# Designing a minibinder for a pentapeptide repeat protein

The target is a pentapeptide repeat-containing protein from Enterobacterales, or possibly one domain of it. Its binding site is a mostly helical surface with an adjoining loop.

Target sequence: MNKFISSTFNNTVVELDGNHFEKCVFENCEIVYKGLQPFNLINCNFIACKWKLEGAASNTINFLKIMYKDMGEFGKKMVEATFENIKK

Starting binder, 71 residues: QSQFERELEEVLAKWDELMKKVDKSIPFFQDMEYLFNKAAETAKNSKSKEDRKNALRFMKLAYKITKAEAN

All structures and outcomes here are computed predictions, and none has been tested experimentally. Each candidate adds mutations to the template, the best binder design up to that point.

## Binder helices 2 and 3

Q: How does a candidate with Pro27→Tyr, Asn54→Tyr and Leu61→Ile compare with the starting template?

A: It ranks worse, and the template stays. Position 27 lies in binder helix 2, and the other two in helix 3. Neither design can be placed reliably on the target, so contacts cannot explain the difference.

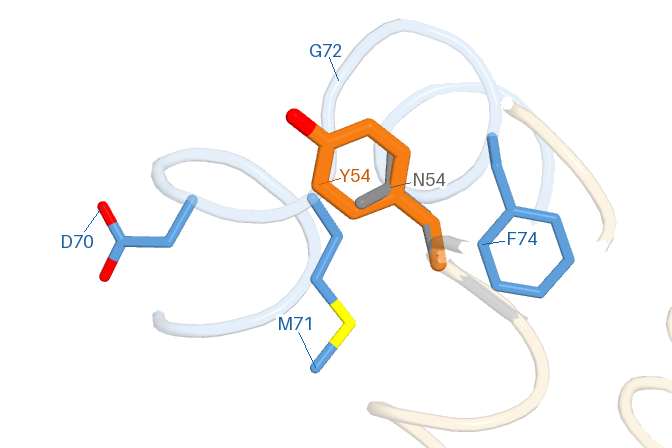
Asn54→Tyr near target Met71 and Phe74, with the old side chain gray, the new one orange and target residues blue. Each close-up shows one of several predicted models, with close polar atoms joined by dashes; the description keeps to bonds found in a majority of the models.

Q: What does Phe58→Met do in helix 3?

A: It is predicted to strengthen binding greatly, and this candidate becomes the template. The binder now has a well-defined placement, with its Met58 against target Met67, Met71, Phe74 and Met78. A flexible nonpolar chain probably fits this hydrophobic patch where a rigid, bulky ring could not.

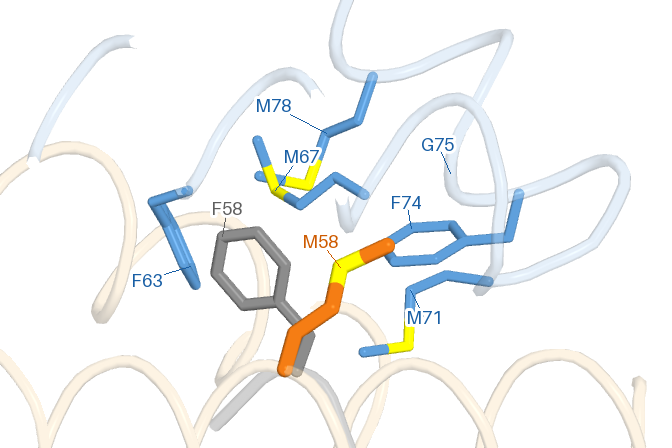
Phe58→Met among target Met67, Met71, Phe74 and Met78.

Q: What follows from combining Met32→Val, Ala55→Arg and Met58→Gln?

A: The modelled interaction gets far weaker, and the template is kept. In it, binder Met32 meets target Phe63, binder Ala55 meets target Phe74, and binder Met58 occupies the hydrophobic patch. The candidate has no dependable placement. Burying charged arginine and polar glutamine is probably costly, though valine's shorter reach may also matter.

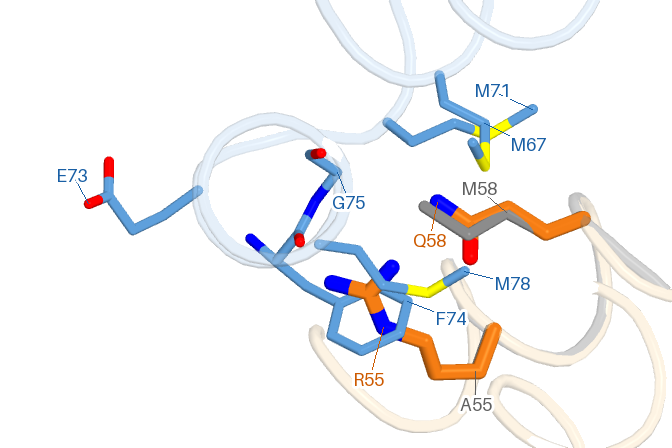
Met58→Gln and Ala55→Arg, overlaid on the template's pose, near target Met67, Met71 and Phe74.

Q: How does the binder fare with Leu35→Gln, Ala39→Ser and Leu61→Val?

A: It ranks far worse, so these mutations are dropped. Binder Leu35 had rested on target Phe63, Leu64 and Met78, binder Ala39 had grazed target Phe74 and Met78, and binder Leu61 had met target Phe63 and Ile66. The pose is now uncertain, plausibly because this binder face has become more polar and less well filled.

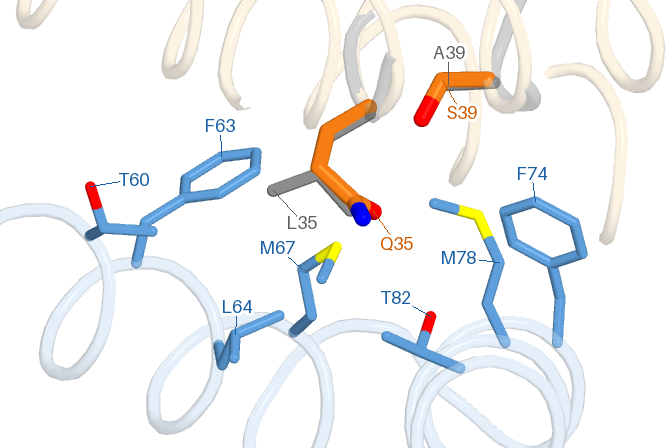
Leu35→Gln and Ala39→Ser, overlaid on the template's pose, near target Phe63, Leu64 and Met78.

## The target loop and its surroundings

Q: What is the effect of Glu69→Asp, near the end of helix 3?

A: Binding is predicted to weaken, and Glu69 stays. The glutamate lies against target Ala56, whereas aspartate instead hydrogen-bonds to target Asn59. The charge is unchanged, which suggests that the longer chain's packing is worth more than the new bond.

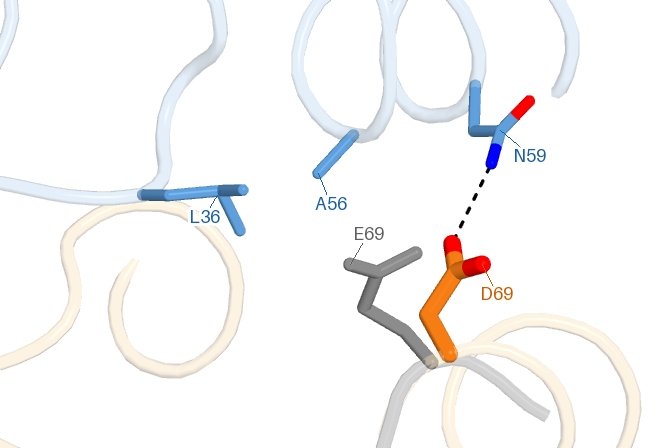
Glu69→Asp beside target Leu36, Ala56 and Asn59.

Q: What happens with Pro27→Ser, at the start of helix 2?

A: The candidate ranks worse and is set aside. Proline nestles along the target loop of Gly35, Leu36, Gln37 and Pro38, while serine only brushes target Tyr33 and Gly35. Elsewhere, binder Leu35 gains target Met67, binder Glu69 hydrogen-bonds to target Asn59, and binder Arg57 loses its packing against target Met71. The gains apparently cannot make up for the lost packing.

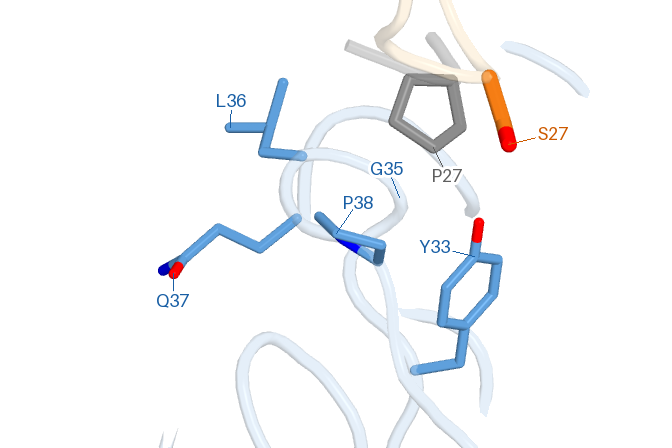
Pro27→Ser beside target Tyr33 and the loop from Gly35 to Pro38.

Q: Where does a candidate with Leu35→Lys, Ala62→Ile and Glu69→Leu rank?

A: It ranks far worse than the template, which stands. Binder Leu35 and Ala62 had both touched target Phe63, and binder Glu69 had touched target Ala56, but no trustworthy pose remains. Lysine may bury a charge and isoleucine may crowd the aromatic ring, although the three effects cannot be separated.

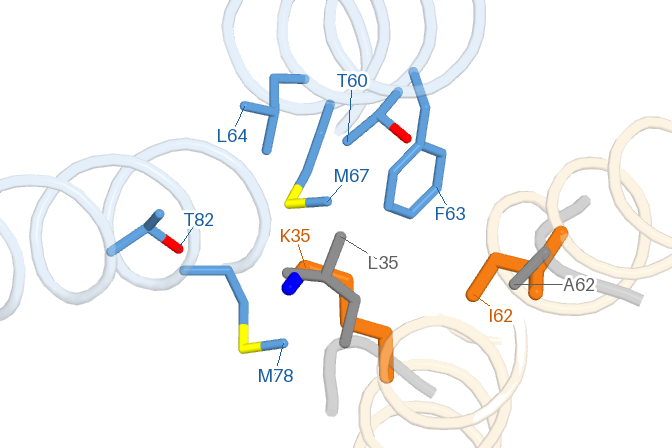
Leu35→Lys and Ala62→Ile near target Phe63, Leu64 and Met78.

Q: What does Pro27→Thr do by itself?

A: It makes the modelled interaction much weaker, so proline is retained. Without the ring that lay along target Gly35 to Pro38, the binder finds no convincing placement. As with serine, a polar side chain seems a poor substitute, and proline's rigid backbone may also help to position the helix.

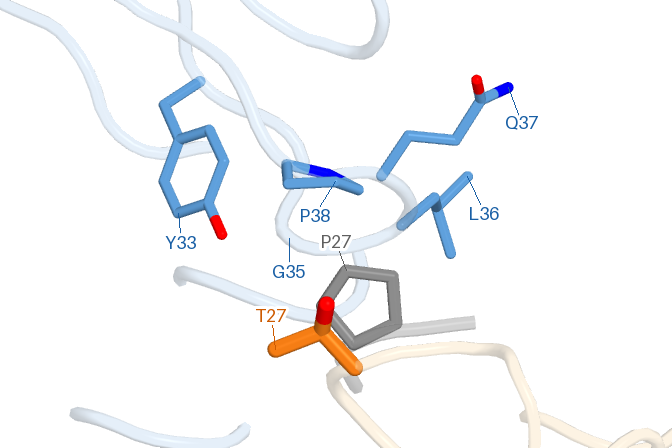
Pro27→Thr next to target Gly35, Leu36, Gln37 and Pro38.

Q: How does Ile26→Val, in the loop before helix 2, affect the design?

A: The candidate ranks better and becomes the template. Both side chains lie against target Leu36, so the contacts do not explain the gain. Valine keeps the branched, nonpolar character with one carbon fewer, and may simply fit more easily.

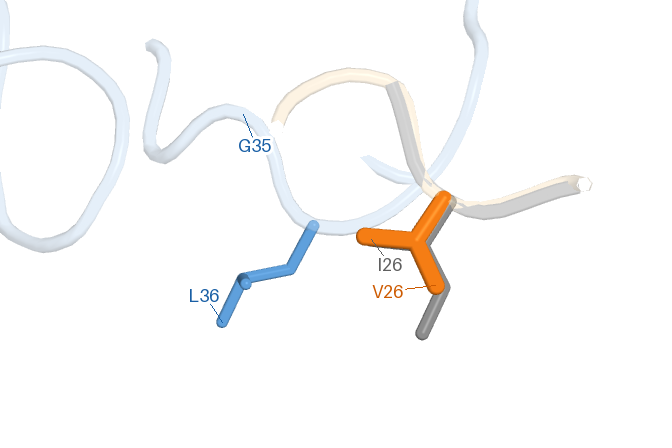
Ile26→Val beside target Gly35 and Leu36.

## Binder loops and the central face

Q: What comes of Ser48→Asn, in the loop between helices 2 and 3?

A: The ranking is essentially unchanged, and the template keeps serine. Neither residue makes lasting contact with the target, as might be expected for a polar swap away from the interface. Binder Leu35 picks up target Met78, with no evident benefit.

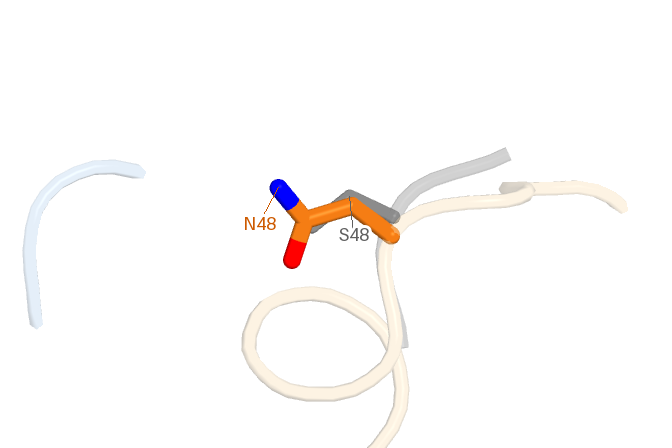
Ser48→Asn, with no target residue close enough to be drawn.

Q: What do Ser25→Glu, Ser48→Asn and Met58→Ala do together?

A: They are predicted to strengthen binding greatly, and all three enter the template. Binder loop position 25 skims target Pro38 before and after, and position 48 still has no stable contact. Binder Ala58 keeps target Met67, Met71 and Phe74 but gives up the methionine's contacts with target Phe63 and Met78. Meanwhile, binder Met32 gains target Thr60 and binder Leu35 gains target Met78.

The smaller alanine may let the helices settle closer. Ser48→Asn was neutral alone, but neither of the other mutations is isolated, so the credit cannot be assigned.

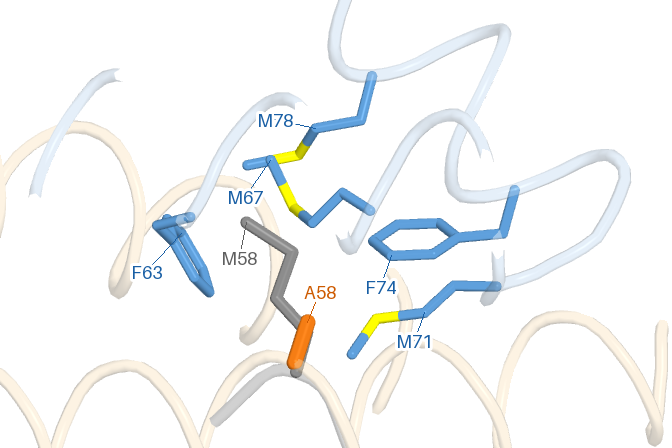
Met58→Ala among target Phe63, Met67, Met71, Phe74 and Met78.

Q: How do Leu35→Met, Leu61→Lys and Ala62→Met change the modelled interaction?

A: It gets far weaker, and the template is unchanged. Binder position 35 keeps target Phe63 and Met78 but loses Leu64, position 61 keeps target Phe63 and Ile66 but loses Met71, and position 62 still meets target Phe63. Binder Ala39 gains target Phe74, yet binder Met32 loses target Phe63 and binder Ala58 loses target Met67. Added bulk and charge may be loosening the fit.

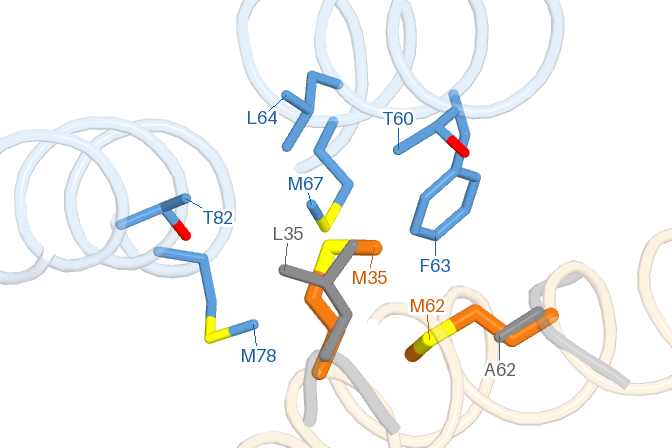
Leu35→Met and Ala62→Met near target Phe63, Leu64 and Met67.

## The rim and neighbouring helix positions

Q: What results from the charge reversal Glu69→Arg?

A: The candidate ranks about the same, so glutamate remains. It touches target Leu36 and Ala56, while arginine lies against target Gly55 and Ala56 and hydrogen-bonds to target Asn59. Taken with the aspartate result, this suggests that length matters more here than the sign of the charge.

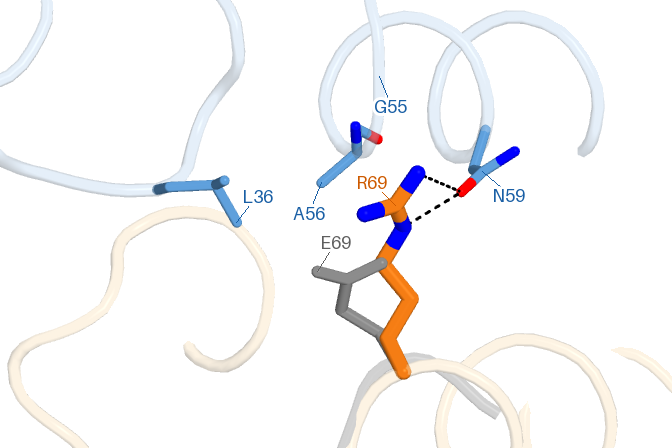
Glu69→Arg beside target Leu36, Gly55, Ala56 and Asn59.

Q: How does a candidate carrying Pro27→Ala, Arg57→Glu and Ala62→Val fare?

A: Predicted binding weakens sharply, and the mutations are discarded. In the template, binder Pro27 fits the target loop and binder Ala62 touches target Phe63. Binder Arg57 hydrogen-bonds to the backbone of target Asp70 and leans on target Met71. The candidate cannot be placed with confidence. Glutamate cannot donate that hydrogen bond, but the missing proline ring or the larger valine could equally be responsible.

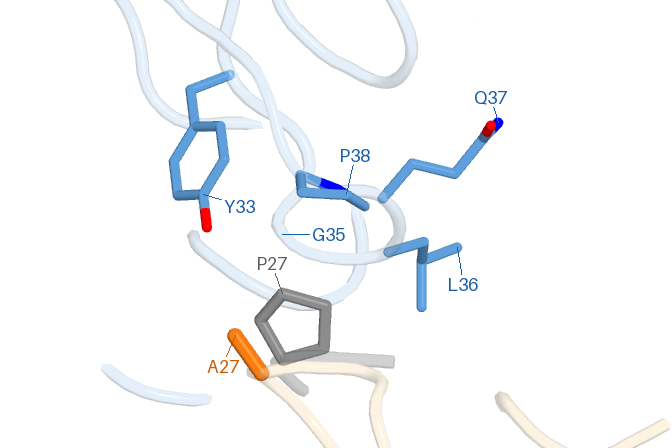
Pro27→Ala beside target Tyr33 and the loop from Gly35 to Pro38.

Q: What is the outcome of Met32→Asp, Tyr34→Asn and Ala58→Gly?

A: This candidate ranks far worse and is not adopted. Binder Met32 had packed against target Thr60 and Phe63, which aspartate hardly reaches. Binder position 34 loses its light touch on target Thr82 and Asn85. Binder Gly58 merely grazes target Phe63 and Met71, where alanine had sat in the hydrophobic patch. Lost nonpolar packing is a likely cause, and glycine may also destabilize the helix.

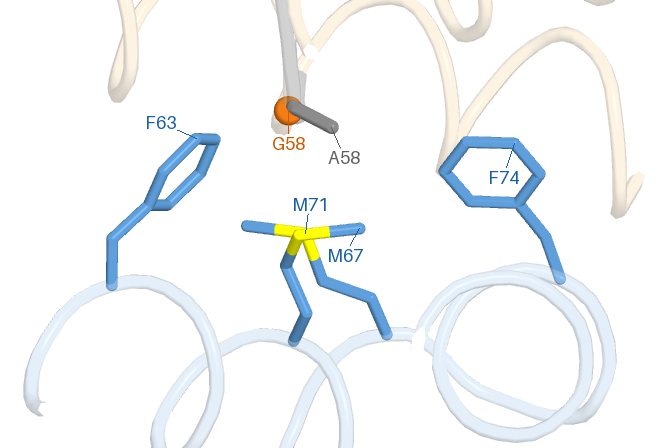
Ala58→Gly near target Phe63, Met67, Met71 and Phe74.

Q: What happens when Glu25→Ile, Tyr34→Asn and Asn54→Leu are combined?

A: The modelled interaction becomes much weaker, and the template holds. Binder Glu25 had only glancing contact with target Pro38, as had binder Tyr34 with target Thr82 and Asn85. Binder Asn54 had hydrogen-bonded to the backbone of target Met71 and rested against target Met71 and Phe74. Leucine's side chain cannot make that bond, which may be why the pose is now uncertain, though the other mutations could contribute.

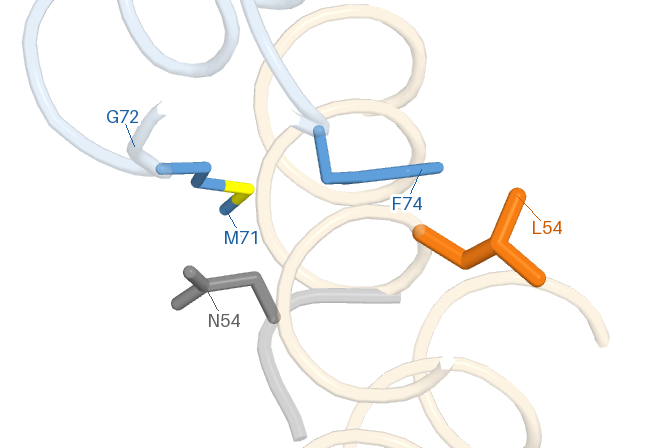
Asn54→Leu, overlaid on the template's pose, near target Met71, Gly72 and Phe74.

## The whole interface

The best design carries Ser25→Glu, Ile26→Val, Ser48→Asn and Phe58→Ala. It ranks far better than the start, and its interface is predicted with confidence.

Final binder: QSQFERELEEVLAKWDELMKKVDKEVPFFQDMEYLFNKAAETAKNSKNKEDRKNALRAMKLAYKITKAEAN

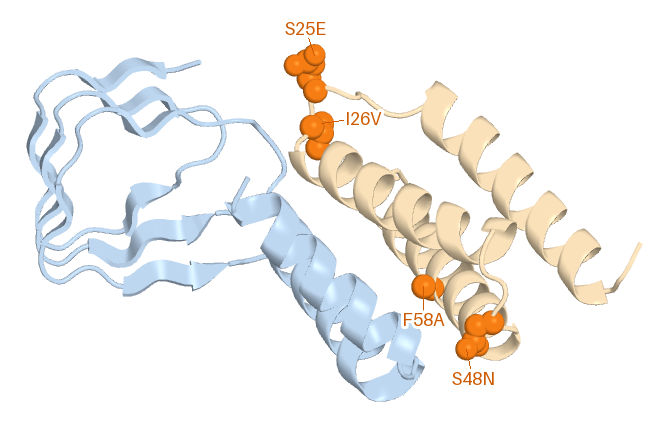
The final complex, with the target pale blue, the binder pale orange and side chains that differ from the start as orange spheres.

The predictions favor a nonpolar binder face over the target's helices. Binder Met32, Leu35, Leu61, Ala62 and Ile65 surround target Phe63, binder Thr42, Ala55 and Ala58 meet target Phe74, and binder Ala39 meets target Met78. At position 58, methionine is preferred to phenylalanine, and the best design has alanine.

At the target loop, they favor valine at binder position 26 and proline at 27, beside a backbone hydrogen bond between binder Phe28 and target Gly35. Along the rim, binder Asn54 and Arg57 hydrogen-bond to the target backbone and binder Asp51 forms a salt bridge with target Lys77, though none is tested alone. Binder position 69 accepts a long side chain of either charge.

The clearest things to avoid are replacing binder Pro27, shortening Glu69 and placing phenylalanine at 58. Evidence from combined mutations also argues against polar or charged residues on the nonpolar face, extra bulk at 62 and glycine at 58.